User: The target is the molybdopterin biosynthesis protein MoaE from Saccharomycetales: MCDNYWEDPQLAQDESIKIFLTTKELDLAEGVKFVKTPKAGAVISFCGTTRDVFEGKQVSDLGYESHHRLALKTLGKIVQECKTKFENSGKDEKIHRVYVGHRLGKVPIMEDSIIVCLSSTHRQEGWNAGIWLLDTIKERVEIWKTERYIDGGFSWKENDNANVTDRV

The starting antibody Fv, with heavy (HC) and light (LC) chains each numbered sequentially, is: VH: EVQLVESGGGLVQPGGSLRLSCAASGFTFRTYAESWVRQAPGKGLEWVANIEVIDGDIYYLDSLKGRFTISRDNAKNSLYLQMNSLRAEDTAVYYCARYEFKGGKERIPWGQGTLVTVSS VL: DIQMTQSPSSLSASVGDRVTITCRASQGISTELAWYQQKPGKAPKLLLYAAKLLQSGVPSRFSGSGSGTDFTLTISSLQPEDFATYYCQQYYSAHETFGQGTKVEIK

All structures and outcomes here are model predictions, untested by experiment. What does LC Y91P do?

Reply: It ranks far lower. LC Tyr91 rests against target His67 in the parent, and the variant cannot be placed reliably. Proline removes the aromatic ring and probably constrains CDR-L3.

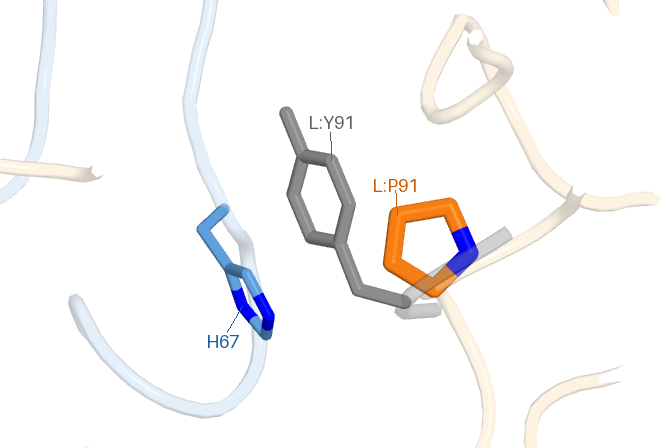
LC Y91P near target His67, with the old side chain gray, the new one orange and target residues blue. Only one of the repeated predictions is pictured each time, with dashes for its possible hydrogen bonds; only those that persist from model to model count as bonds in the text.

User: What about LC E32T?

Reply: The modelled interface deteriorates sharply. In CDR-L1, Glu32 lies against target His67 and His68 and hydrogen-bonds to the His68 backbone. Threonine may be too short to reach, though the resulting pose is too uncertain to tell.

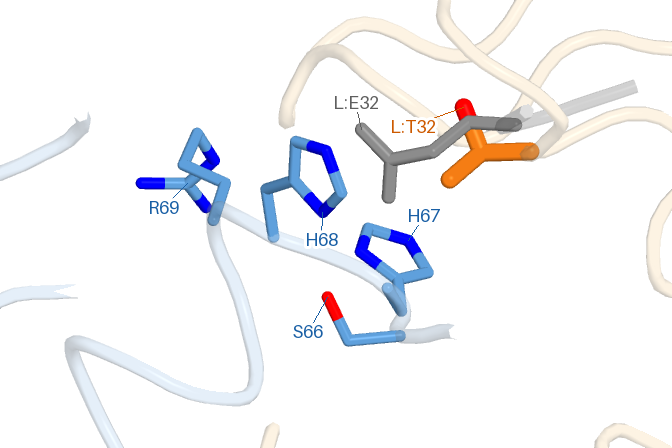
LC E32T with target Ser66, His67, His68 and Arg69.

User: And HC Y99H/LC S30I/LC Q55N?

Reply: This is expected to hurt badly, and no dependable pose emerges. LC Ser30 touches target Trp6 and donates or accepts a hydrogen bond at His68, which isoleucine's side chain cannot do. HC Tyr99 only grazes target His67 and LC Gln55 has no stable contact, but any of the three could be responsible.

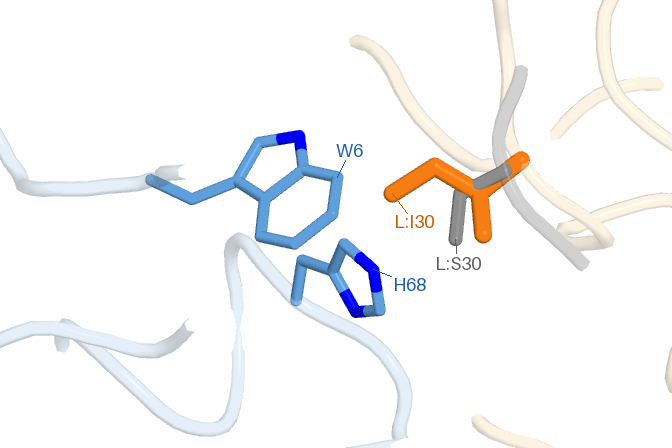
LC S30I with target Trp6 and His68.

User: How does LC A94S fare?

Reply: It is far inferior by the score. Ala94 in CDR-L3 sits against target Arg69, while the variant's placement is uncertain. The contacts do not explain why one added hydroxyl costs so much.

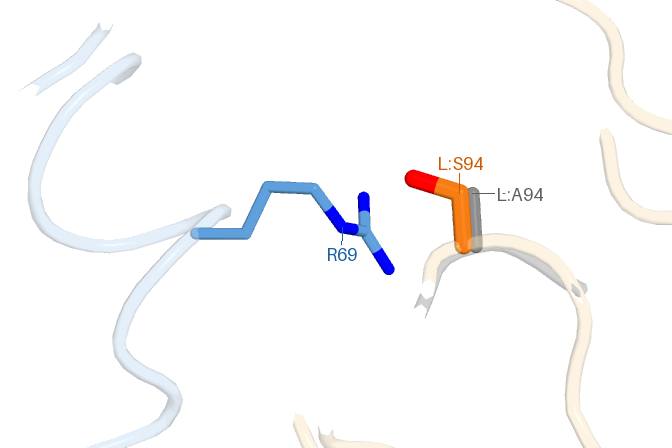
LC A94S laid onto the parent's pose, with target Arg69.

User: What happens with HC I54D/D57S?

Reply: The pair is expected to reduce affinity greatly. Both CDR-H2 residues engage target Lys73, Ile54 through nonpolar contact and Asp57 through a salt bridge. Losing either could explain why the variant has no well-defined pose.

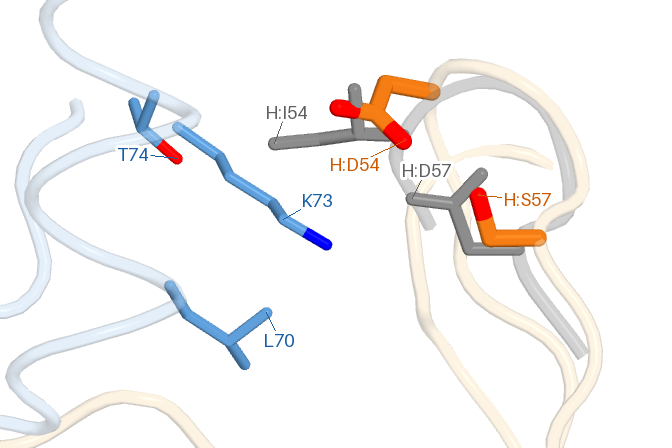
HC I54D/D57S laid onto the parent's pose, with target Leu70, Lys73 and Thr74.

User: And LC Y92P?

Reply: It ranks much lower, with no trustworthy placement. LC Tyr92 contacts target Met1, Trp6 and His68 and hydrogen-bonds to Trp6. Proline offers neither the broad ring nor the hydroxyl, and may distort the loop.

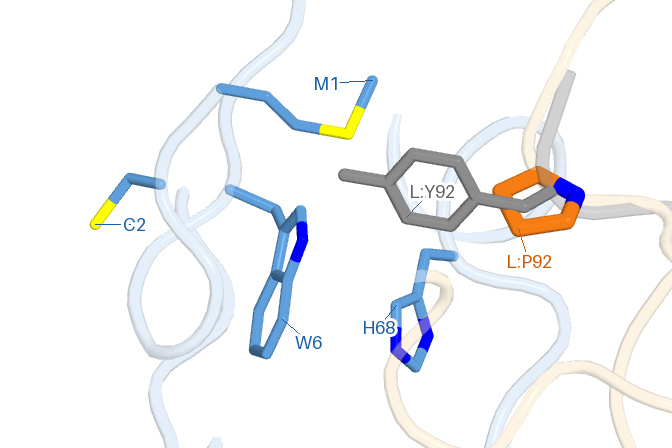
LC Y92P laid onto the parent's pose, with target Met1, Cys2, Trp6 and His68.

User: What does HC Y99H/LC Y49R give?

Reply: The modelled interface deteriorates severely, leaving the pose unresolved. LC Tyr49, a framework residue, lies against target Trp144, and a flexible, charged arginine may be a poor substitute. HC Y99H is also present, so the blame cannot be assigned.

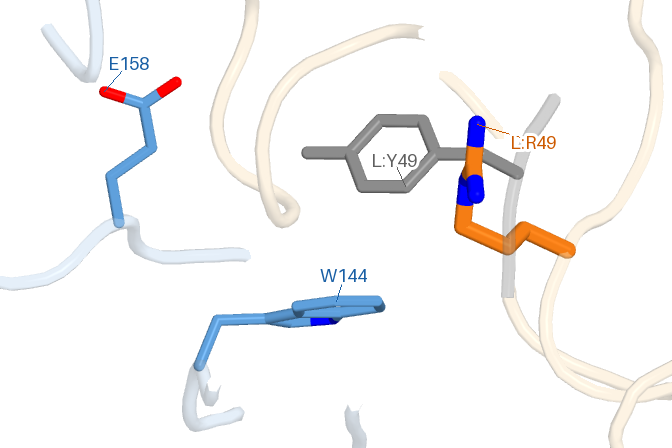
LC Y49R with target Trp144 and Glu158.

User: How about HC F101L/LC E32D?

Reply: This variant is far inferior by the score and has no reliable pose. Phe101 in CDR-H3 contacts target His67, Leu70, Glu142 and Trp144, with a backbone hydrogen bond to Trp144. Leucine offers less surface, while LC Asp32 keeps its charge but may fall short of the target's His68 backbone.

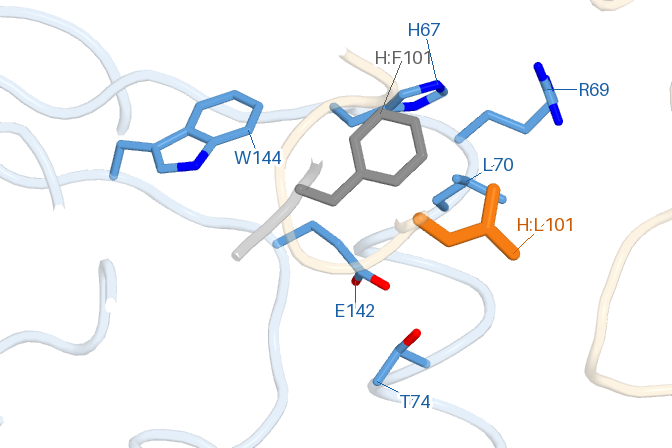
HC F101L laid onto the parent's pose, with target His67, Arg69, Leu70, Thr74, Glu142 and Trp144.

User: And HC K102V/HC G103D/LC G28D?

Reply: It ranks far higher and becomes the parent. HC Lys102 lies against target Arg140, whereas valine has no lasting contact, possibly relieving charge repulsion. HC position 103 goes from brushing target Val164 to brushing Thr165, and LC Asp28 lands near the like-charged target Asp3.

The pose also shifts. HC Tyr32 meets target Leu70 and HC Asp55 gains a salt bridge to Lys73, while HC Phe101 leaves His67 and Leu70. The gain may come from this rearrangement, and no single mutation can be credited.

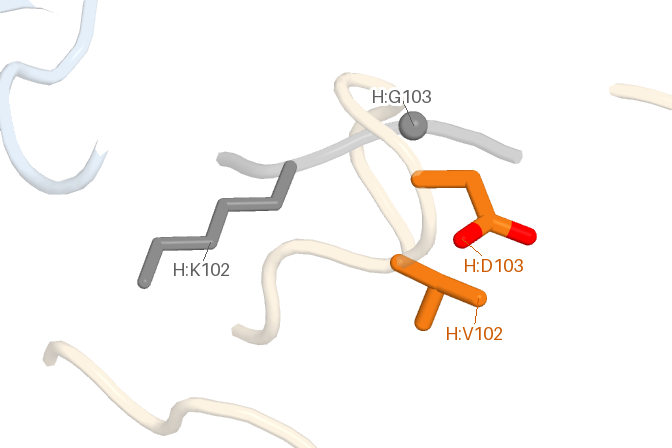
HC K102V/G103D, with the old binder laid onto the new pose and no target residue close enough to draw.

User: What about HC R30Y/D57G/D103N?

Reply: Together they are expected to hurt greatly. In CDR-H1, Tyr30 replaces Arg30's salt bridge to target Glu139 with a hydrogen bond, touches Arg140 and removes a like-charge approach to Arg167. HC Gly57 loses the salt bridge to target Lys73, and HC Asn103 contacts Asp160. The lost salt bridges plausibly outweigh the new contacts.

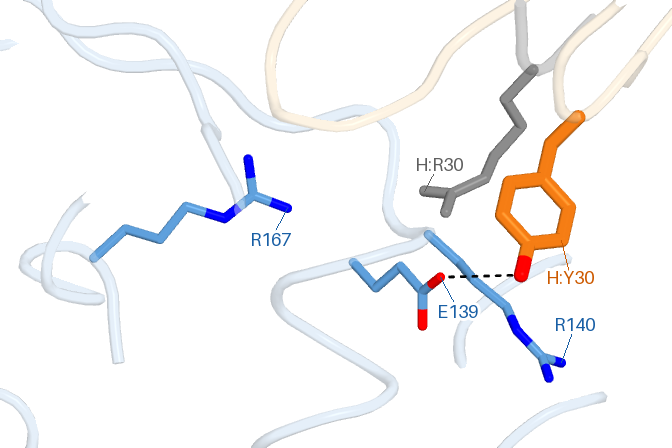
HC R30Y with target Glu139, Arg140 and Arg167.

User: And HC I54K?

Reply: Affinity is expected to fall steeply. HC Ile54 now rests against target Thr74 and Lys77, and with lysine the pose becomes uncertain. A nonpolar contact probably gives way to repulsion from target Lys73 and Lys77.

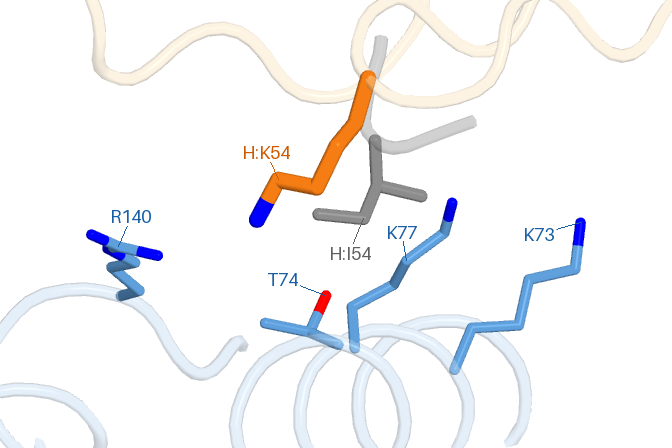
HC I54K laid onto the parent's pose, with target Lys73, Thr74, Lys77 and Arg140.

User: What does LC E32Q do?

Reply: The modelled interface improves, making this the parent. LC Gln32 keeps glutamate's contacts with target His67 and His68, including the backbone bond, and adds hydrogen bonds to Glu65, the His68 side chain and the Ser66 backbone. The amide has the same reach but can donate as well as accept, which likely suits a site beside an acid. Elsewhere, LC Glu96 gains a salt bridge to target Arg69.

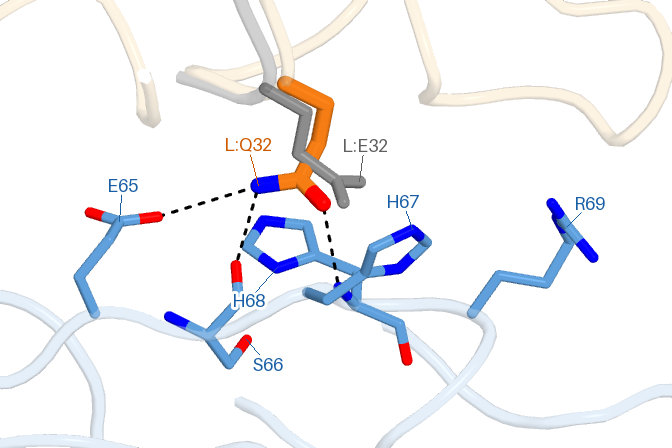
LC E32Q with target Glu65, Ser66, His67, His68 and Arg69.

User: How does HC E52D/D103G fare?

Reply: It is superior by the score and is carried forward. HC Asp52 keeps both salt bridges to target Arg69 and Lys73, though it no longer touches Leu70. HC Asp103 has no steady partner, and the restored glycine skims target Glu158, Asn159 and Asp160. Removing an acid near that acidic loop may help, as may the shorter side chain at 52.

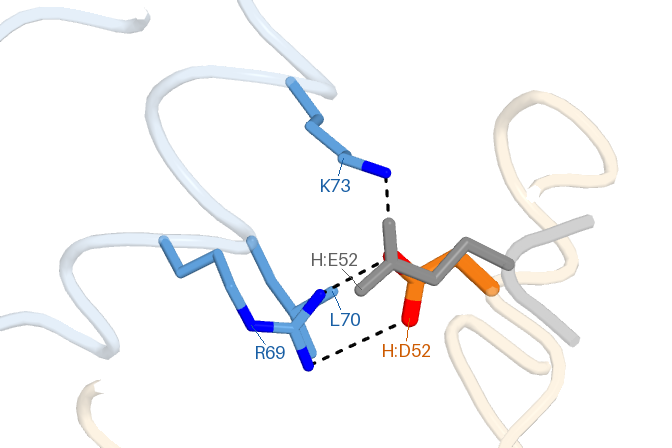
HC E52D with target Arg69, Leu70 and Lys73.

User: And HC G103K/LC Q32S/LC L53I?

Reply: This ranks lower. LC Ser32 loses glutamine's hydrogen bonds and only grazes target His68. LC Ile53 trades leucine's contacts with target Trp144 and Trp156 for Glu65, and HC Lys103 finds no stable partner. Shortening position 32 is a likely cause, consistent with the threonine result, but it is not isolated.

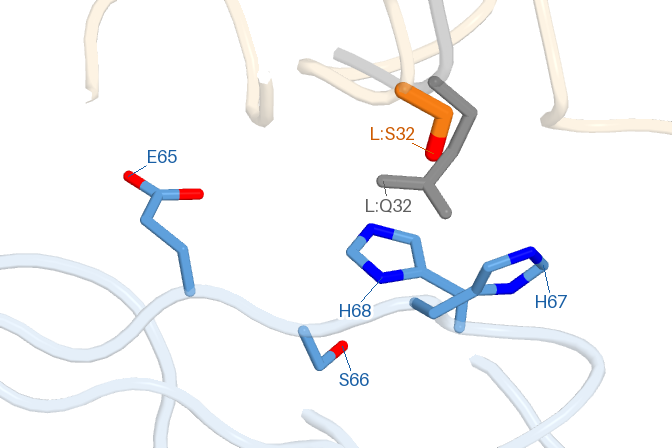
LC Q32S with target Glu65, Ser66, His67 and His68.

User: What about HC Y99F/LC S93D?

Reply: The ranking is about level, and the parent stays. HC Phe99 keeps tyrosine's contacts with target His67, Leu70 and Glu142, suggesting the hydroxyl is dispensable. LC Asp93, like serine, only brushes target Arg69.

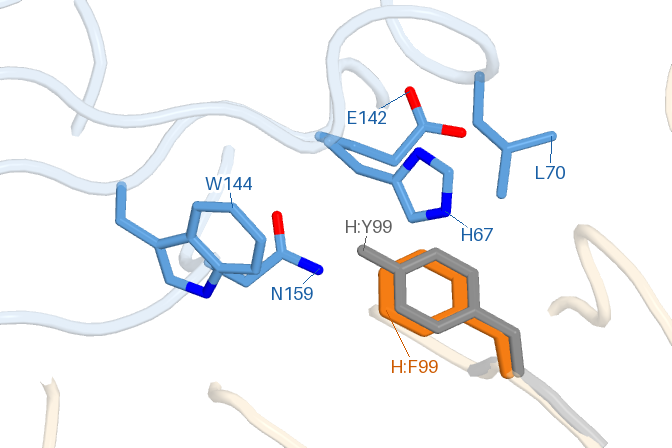
HC Y99F with target His67, Leu70, Glu142, Trp144 and Asn159.

User: And HC F101L/LC D28N?

Reply: Expected affinity is essentially unchanged, so the parent is retained. HC Leu101 keeps target Glu142 but loses Trp144 and Arg167, and LC position 28 still just grazes Asp3. The earlier drop with F101L may therefore reflect the accompanying LC E32D or the earlier pose.

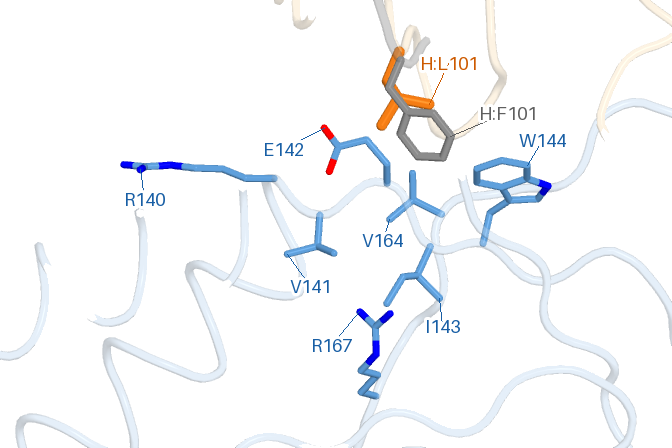
HC F101L with target Arg140, Val141, Glu142, Ile143, Trp144, Val164 and Arg167.

User: Which design is best overall?

Reply: The one carrying HC E52D/K102V and LC G28D/E32Q, which ranks far higher than the start and has a confidently predicted interface: VH: EVQLVESGGGLVQPGGSLRLSCAASGFTFRTYAESWVRQAPGKGLEWVANIDVIDGDIYYLDSLKGRFTISRDNAKNSLYLQMNSLRAEDTAVYYCARYEFVGGKERIPWGQGTLVTVSS VL: DIQMTQSPSSLSASVGDRVTITCRASQDISTQLAWYQQKPGKAPKLLLYAAKLLQSGVPSRFSGSGSGTDFTLTISSLQPEDFATYYCQQYYSAHETFGQGTKVEIK

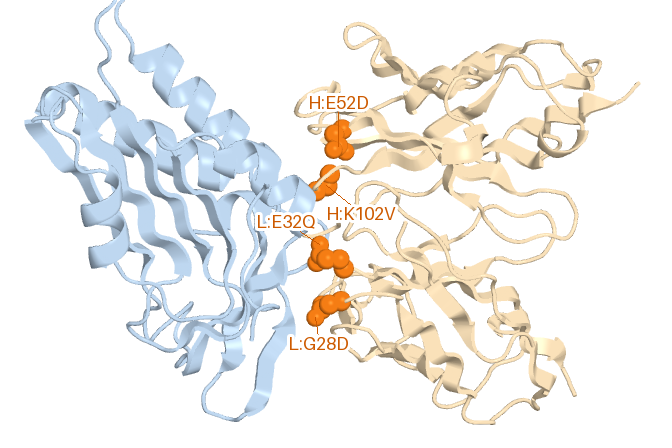
The final complex, with the target pale blue, the binder pale orange and side chains that differ from the start as orange spheres.

User: What does this target want from a binder?

Reply: The predictions favor acids around target Arg69 and Lys73, supplied by HC Asp52, Asp55, Asp57 and LC Glu96, with nonpolar HC Ile54 against Leu70, Lys73, Thr74 and Lys77. Along target Glu65 to His68 they favor a long, neutral hydrogen-bonding side chain, LC Gln32, supported by LC Ser30 and Thr31.

Aromatic and nonpolar residues cover the rest: LC Tyr91 at target His67, LC Tyr92 at Trp6, LC Tyr49 and Leu53 at Trp144, and tyrosine or phenylalanine at HC 99 against His67, Leu70 and Glu142. HC 101 appears to tolerate leucine in the final pose.

The predictions disfavor proline at LC 91 or 92, serine at LC 94, short side chains at LC 32 and lysine at HC 54. Evidence from combined mutations also argues, less firmly, against removing HC Asp57, placing histidine at HC 99 or keeping HC Lys102 beside target Arg140.